Side-chain changes in a minibinder against a Phyllobacteriaceae metallo-endopeptidase domain

The binder covers an exposed strand of the target, the loop leading into it and the face of a neighbouring helix. That target is a lysine-specific metallo-endopeptidase domain-containing protein from Phyllobacteriaceae, and the sequence used may be just one domain of it.

Target sequence: MANTAIAGKNDAEWNPPVRFDHSYAGKLTVIYLPQKQVVTACAKLFSKYGVSATSSLVQRGCAAITGRTSCTVIVIDKTYALATPKAVLRHETGHCNGWAADHPN

Starting binder, 83 residues: QITIEPQLPLPSPKKLEKMNKKERKQLKESMLYDLKNDLGMSEKEFEKFYKYFKKNPDKMKLDFRFDKKTKTYILGAILTYDQ

Here is the predicted structure of the unmutated complex.
Amino acid sequence: MANTAIAGKNDAEWNPPVRFDHSYAGKLTVIYLPQKQVVTACAKLFSKYGVSATSSLVQRGCAAITGRTSCTVIVIDKTYALATPKAVLRHETGHCNGWAADHPN
Amino acid sequence: QITIEPQLPLPSPKKLEKMNKKERKQLKESMLYDLKNDLGMSEKEFEKFYKYFKKNPDKMKLDFRFDKKTKTYILGAILTYDQ
Repeated sequence: MANTAIAGKNDAEWNPPVRFDHSYAGKLTVIYLPQKQVVTACAKLFSKYGVSATSSLVQRGCAAITGRTSCTVIVIDKTYALATPKAVLRHETGHCNGWAADHPN
Repeated sequence: QITIEPQLPLPSPKKLEKMNKKERKQLKESMLYDLKNDLGMSEKEFEKFYKYFKKNPDKMKLDFRFDKKTKTYILGAILTYDQ
């Protein structure tokens, strides 16, 4: 009965395209936070690294490239809005690997 | 050297796995300060954050491995921070 999101959306329930769907070659720092804290932490991370993104009260994770070979990923610590922490981590790691914020195919 | 910082080579997984207790503690502390900067924490917020991981050392795991599929070294940390 769950309605799946349309392909190409920025829903963390969807895996990145294969070209971005791999382990990150560098320093990967992952922090799991309660969902409310994910929202706040992502806003600060994006502000720090100049990421232009709209904040959302229902945000499940985010990623920012923090150096030439470093990336920081923030993830919900429990399943929220049908997205598991594992699915969110995989999705956000795609961004570390070059997947654009608007999630092109 | 923020603009012309040389790229440091990643240590081998073997070297990372052999770090003694003191070296692992220093690396964990370094990573906590990196997160302070990444997340724009105030000194007060960071003090609370730092004390949490001092009281709960199992909530911070270093993640060092070589991924044979991509032939890349992973150097990082996995932190779980409860409010």

The binder's second strand pairs with the target's strand from Leu28 to Tyr32, while its second and third helices lie against nearby side chains. Every structure and outcome here is a computed prediction, untested by experiment. Each candidate alters the working design, meaning the best binder so far, and is compared with it.

1. Binder Ile74, in the second strand, grazes the target's Ser23, Tyr24 and Gly26. Does Ile74→Pro make binding tighter or looser? Far looser, by prediction, and no reliable pose emerges. Proline lacks a backbone NH and restricts the chain's shape, so it probably distorts the pairing strand.

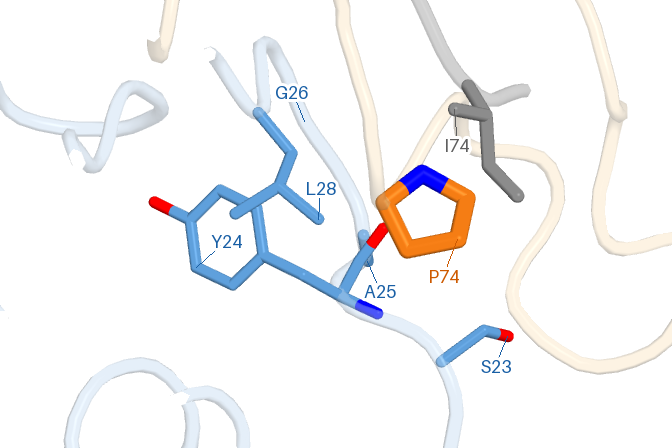
Ile74→Pro laid onto the earlier pose near target Ser23 to Gly26 and Leu28, with the old side chain gray, the new one orange and target residues blue. Only one of the repeated predictions is pictured each time, with dashes for its possible hydrogen bonds; the text goes by what most predictions agree on, which may be fewer bonds.

2. Binder Phe49, in the third helix, rests against target Ile31. Is it true that with Phe49→Ser the binder no longer binds as well? True: predicted binding falls sharply, and the binder has no convincing placement. A small polar serine probably cannot replace the ring's packing, whether against the target or within the binder.

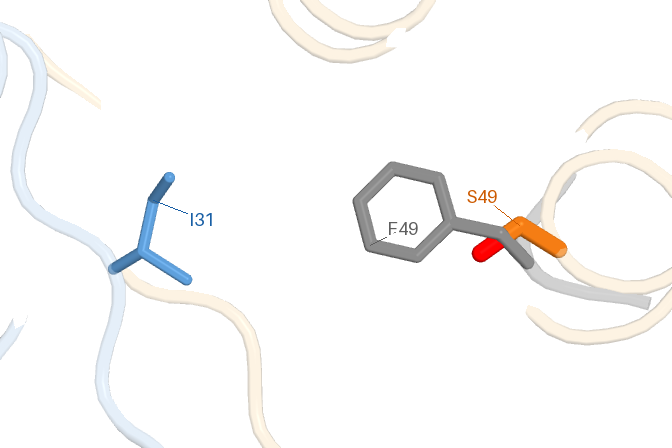
Phe49→Ser beside target Ile31.

3. Binder Ile74 only brushes the target, as does the binder's loop residue Asp82 near target Pro34 and Gln37. Would Ile74→Tyr with Asp82→Asn be worth keeping? Yes, predicted binding improves, and both enter the working design. Tyr74 lies against target Gly26, Lys27 and Thr69, while Asn82 skims target Pro34 and Asp77. The pose shifts: binder Leu35 reaches target Ile31 and binder Arg65 meets target Leu28, but losses include the hydrogen bond from binder Asp38 to target Thr72 and binder Phe49's packing. The broader ring may help, though this pair cannot separate the two changes.

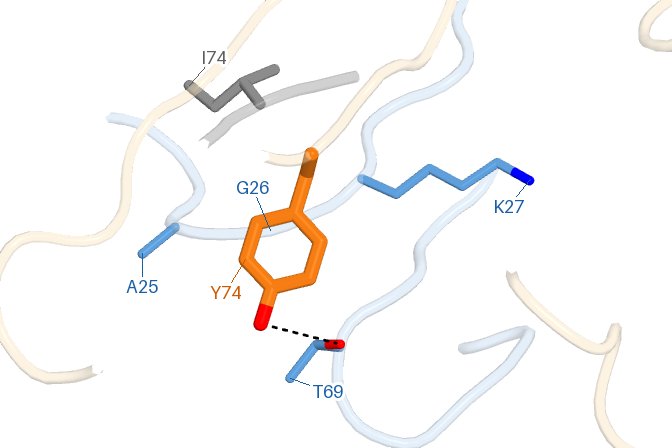
Ile74→Tyr near target Ala25, Gly26, Lys27 and Thr69, with the old binder laid onto the new pose.

4. Binder Asp38, in the second helix, lies against target Tyr49 and hydrogen-bonds to it. Would Asp38→Gly bind less well than the working design? Yes, much less well in the prediction, with no dependable pose. Glycine removes the bonding side chain and may also loosen the helix.

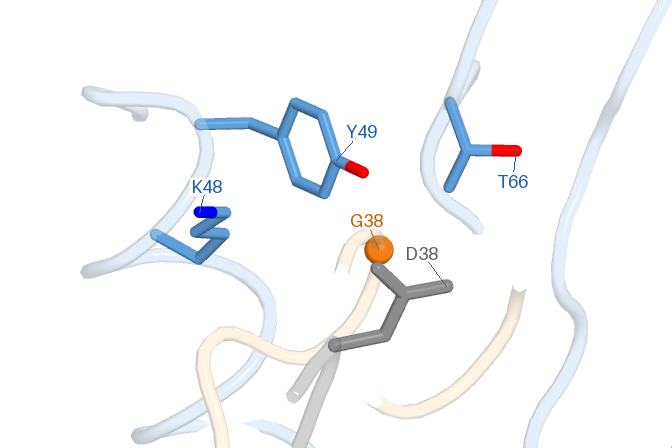
Asp38→Gly near target Lys48, Tyr49 and Thr66.

5. Binder Asp67, in the first strand, sits against target Ala25. Does Asp67→Leu give a stronger binder or a weaker one? A far weaker one is predicted, and its position is uncertain. Leucine may suit this spot beside the target's loop less well than a polar group, but the one small contact does not explain so large a loss.

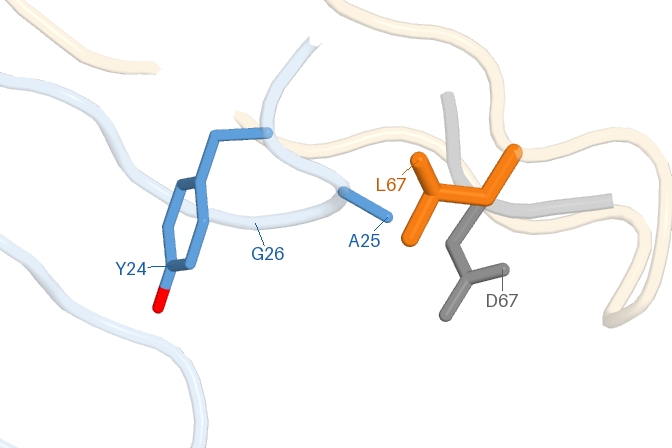
Asp67→Leu laid onto the earlier pose beside target Tyr24, Ala25 and Gly26.

6. Binder Leu35, in the second helix, covers target Thr29 and Ile31. Does Leu35→Thr reduce binding? Yes, computed binding drops steeply, leaving no trustworthy pose. Threonine is shorter, more polar and less suited to helices, so it probably covers this patch poorly.

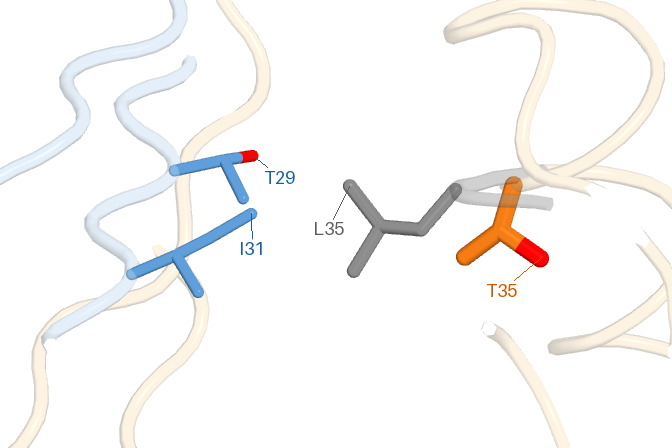
Leu35→Thr laid onto the earlier pose beside target Thr29 and Ile31.

7. Binder Lys22, in the second helix, has no lasting target contact, while binder Ile78, in the second strand, lies on target Val30 and Tyr32. Do Lys22→Arg and Ile78→Lys together tighten or loosen binding? They are predicted to loosen it greatly. The pose shifts, Arg22 still makes no steady contact, and Lys78 only skims the two target residues. Putting a charge on that hydrophobic patch is the likelier cause, although neither change is tried alone.

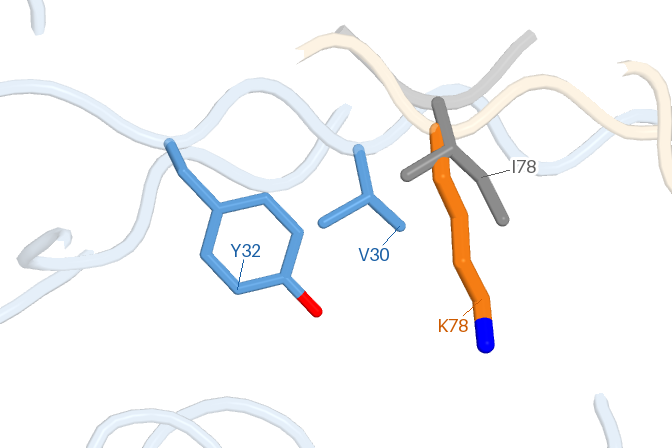
Ile78→Lys beside target Val30 and Tyr32.

8. Binder Ile4, in a loop near the chain's start, has no stable contact with the target. If Ile4→Pro were adopted, would it be worth keeping? Yes, modelled binding improves, and the working design takes it up. Pro4 settles against target Thr66 and Gly67. Binder Asp38 regains its bond to target Thr72 and binder Phe49 returns to target Ile31, though binder Ile78 leaves target Val30. Proline may stiffen the loop in a useful shape.

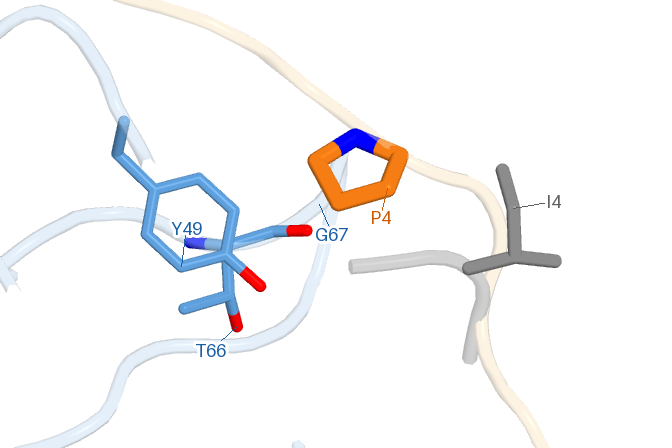
Ile4→Pro near target Tyr49, Thr66 and Gly67, with the old binder laid onto the new pose.

9. Binder Leu35 touches target Thr29, while binder Asp38 lies against target Leu45 and Tyr49 and hydrogen-bonds to Tyr49 and Thr72. Is it true that Leu35→Ser with Asp38→His weakens binding? True, and severely so in the prediction, which finds no credible pose. Serine probably gives up hydrophobic packing and histidine may fit the polar site badly, but their shares of the loss are unknown.

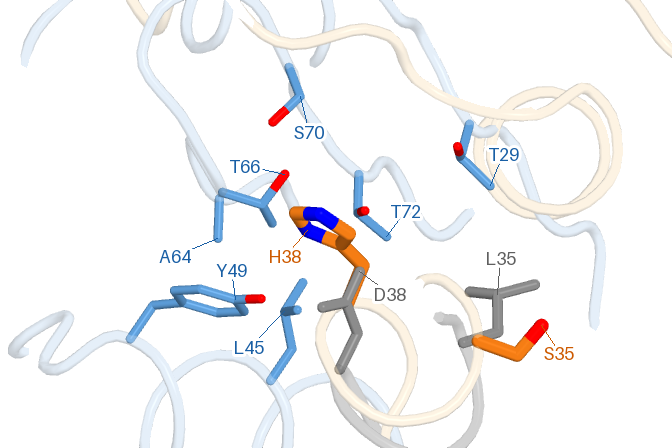
Leu35→Ser and Asp38→His laid onto the earlier pose, with target residues including Thr29, Leu45, Tyr49 and Thr72.

10. Binder Gln1 has no steady partner, and binder Leu39, in the second helix, meets target Leu45. Which better describes the candidate with Gln1→Tyr and Leu39→Phe, stronger or weaker? Much weaker, as computed, with its placement unresolved. A rigid ring may crowd the space that leucine fills, though an effect of the new tyrosine cannot be excluded.

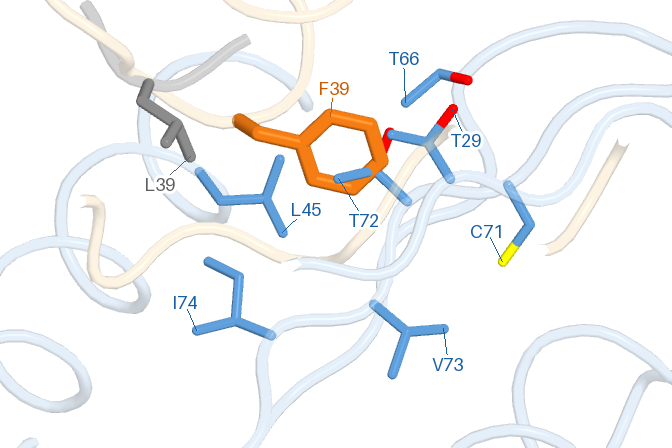
Leu39→Phe laid onto the earlier pose, with target residues including Thr29, Leu45, Thr72 and Ile74.

11. Binder Met31, in the second helix, makes no consistent target contact. Does Met31→Ile reduce binding? No, predicted binding increases, and the change joins the working design. Ile31 of the binder only grazes target Thr29, but binder Leu75, Ala77 and Tyr81 gain packing against target Lys27, Thr29 and Ile31, respectively, while binder Tyr74 leaves target Gly26. The benefit may be indirect, with isoleucine helping to seat the pairing strand.

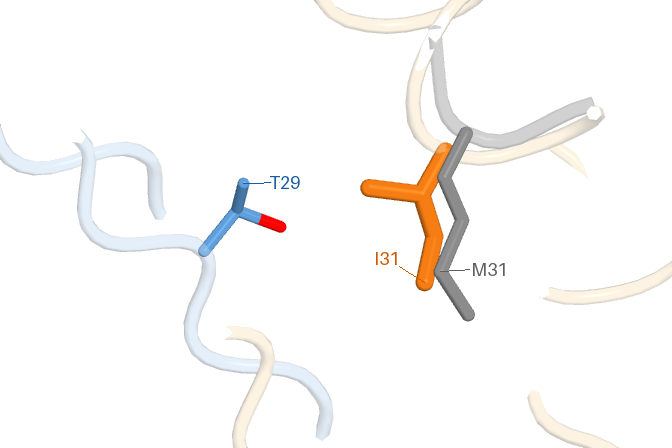
Met31→Ile beside target Thr29.

12. Binder Tyr81, in the second strand, lies against target Ile31 and Leu33 and pairs with the backbone of target Tyr32. Does the Tyr81→Phe candidate hold the target more tightly or more loosely? More loosely, by prediction. Phe81 keeps the backbone bond and the Leu33 contact but loses target Ile31. The hydroxyl may help position the ring, although it has no evident bonding partner on the target.

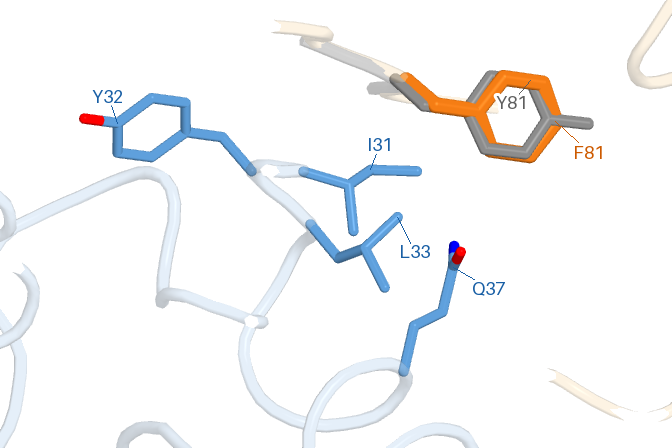
Tyr81→Phe near target Ile31, Tyr32, Leu33 and Gln37.

13. Binder Tyr74 now covers the target's loop at Ser23, Tyr24 and Ala25. Is it true that the reversal Tyr74→Ile binds less well? True, modelled binding declines. Isoleucine makes only glancing contacts, and binder Tyr73 and Leu75 lose their backbone bonds to target Gly26. This single change supports a role for the tyrosine itself, probably in holding this end of the strand against the target.

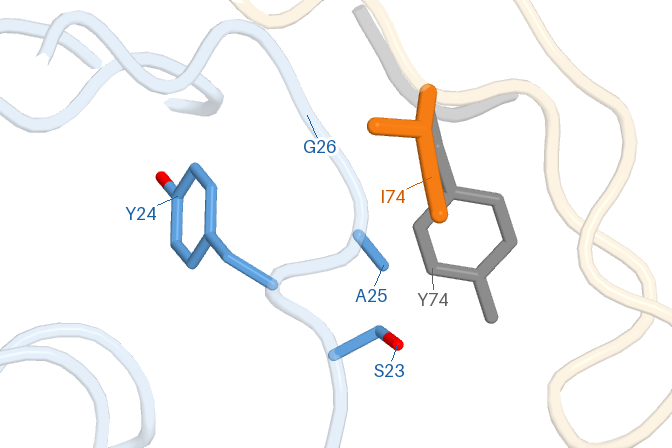
Tyr74→Ile near target Ser23, Tyr24, Ala25 and Gly26.

14. Binder Glu45, in the third helix, just reaches target Lys44, and binder Ile78 rests on target Tyr32. Would Glu45→Asp with Ile78→Phe be worth adopting? Not especially: predicted binding barely changes, and the working design stays as it is. Asp45 has no steady contact and Phe78 covers both target Val30 and Tyr32, while binder Tyr74 loses its packing on the target's loop. Gains and losses may cancel.

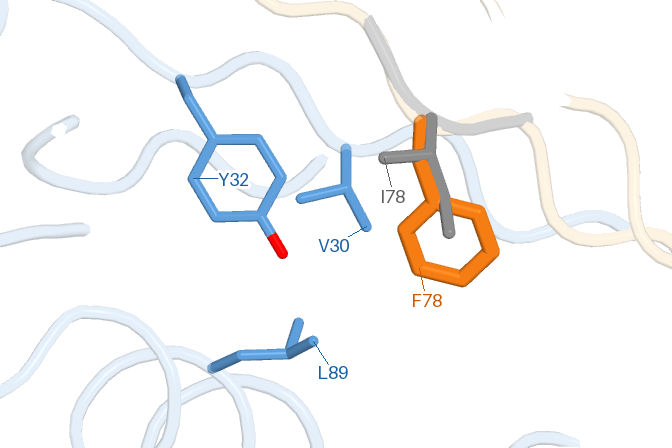
Ile78→Phe near target Val30, Tyr32 and Leu89.

15. Binder Asp38 still touches target Leu45 and hydrogen-bonds to target Tyr49 and Thr72. Would Asp38→Val bind less well? Yes, it is expected to bind far less well. Valine contacts target Tyr49, Thr66 and Thr72 but forms neither bond. The pose shifts, and binder Tyr73 unpairs from target Gly26. Nonpolar contact apparently cannot replace aspartate's polar fit.

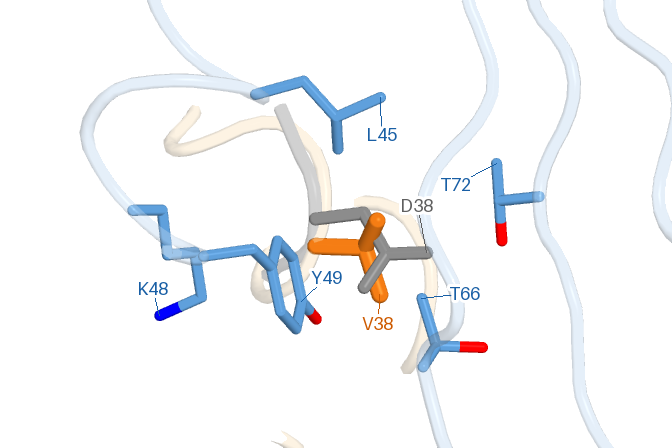
Asp38→Val among target Leu45, Lys48, Tyr49, Thr66 and Thr72.

16. With the same aspartate bridging target Tyr49 and Thr72, does Asp38→Trp make a stronger binder or a weaker one? A far weaker one, by prediction. Tryptophan spreads over target Thr29, Tyr49, Thr66 and Thr72 and even hydrogen-bonds to Tyr49. Yet the pose shifts, separating binder Thr72 from target Ala25 and binder Tyr73 from target Gly26. Its bulk probably buys local contact at the expense of the overall fit.

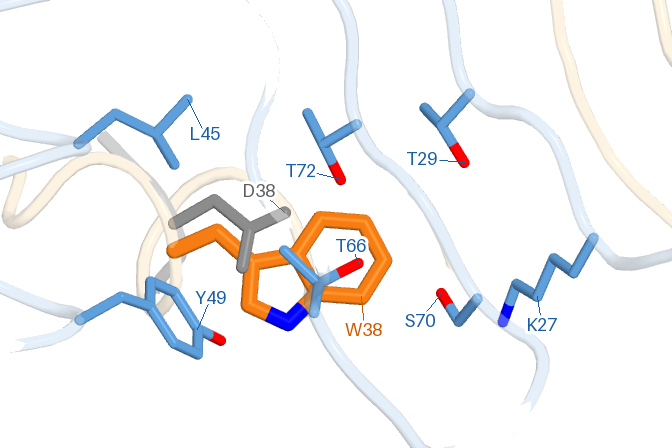
Asp38→Trp with target residues including Thr29, Leu45, Tyr49, Thr66 and Thr72.

17. Binder Leu35 sits on target Thr29 and Ile31. Does Leu35→Met reduce binding? Yes, computed binding declines. Methionine keeps both contacts and adds target Thr72, but binder Tyr81 comes off target Ile31. Leucine's compact, branched shape probably fits better than a longer, more flexible chain.

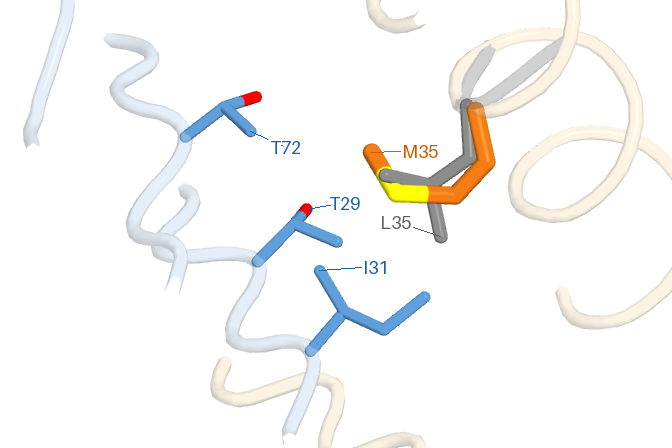
Leu35→Met beside target Thr29, Ile31 and Thr72.

18. Binder Leu75, in the second strand, leans on target Lys27 and forms backbone bonds with target Gly26 and Leu28. Is binding tighter or looser with Leu75→Asn? Looser, in the prediction. Asn75 keeps only the Leu28 bond, while binder Tyr73 unpairs from target Gly26 and binder Ala77 leaves target Thr29. Asparagine is polar and less inclined to form strands, which may let the pairing fray.

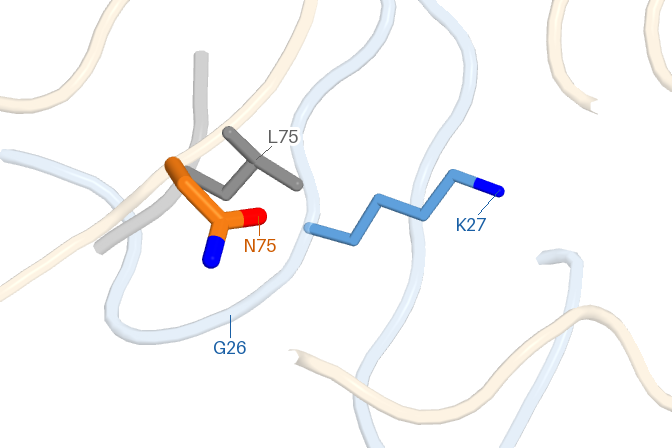
Leu75→Asn beside target Gly26 and Lys27.

The best design overall is candidate 11, which carries Ile4→Pro, Met31→Ile, Ile74→Tyr and Asp82→Asn. It is predicted to bind far better than the starting binder, and its interface is modelled with confidence.

Final binder: QITPEPQLPLPSPKKLEKMNKKERKQLKESILYDLKNDLGMSEKEFEKFYKYFKKNPDKMKLDFRFDKKTKTYYLGAILTYNQ

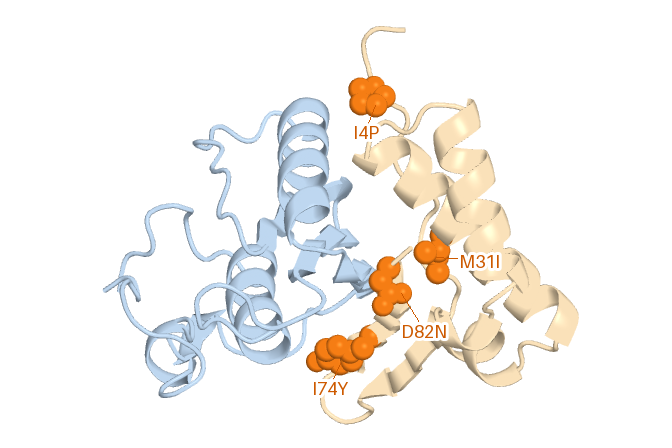
The whole final complex, with the target pale blue, the binder pale orange and the side chains that differ from the start as orange spheres.

The predictions favor a binder strand whose positions 73, 75, 77, 79 and 81 pair with the target's backbone from Gly26 to Tyr32. Along it they favor tyrosine at 74 against the target's loop, leucine at 75 against target Lys27, a hydrophobic side chain at 78 over target Tyr32, and tyrosine at 81 against target Ile31 and Leu33.

On the binder's helices, they favor Leu35 over target Thr29 and Ile31, Asp38 bonded to target Tyr49 and Thr72, Leu39 against target Ala41 and Leu45, and Phe49 on target Ile31. Binder Pro4, Ile31 and Asp67 are also preferred, despite little direct contact in the final complex.

They disfavor proline at 74, asparagine at 75, small polar residues at 35 or 49, and every replacement tried for Asp38. Lysine at 78 and phenylalanine at 39 are suspect too, though each appears only alongside another change. Extra contact at one position is no assurance of better predicted binding when the strand loses contact elsewhere.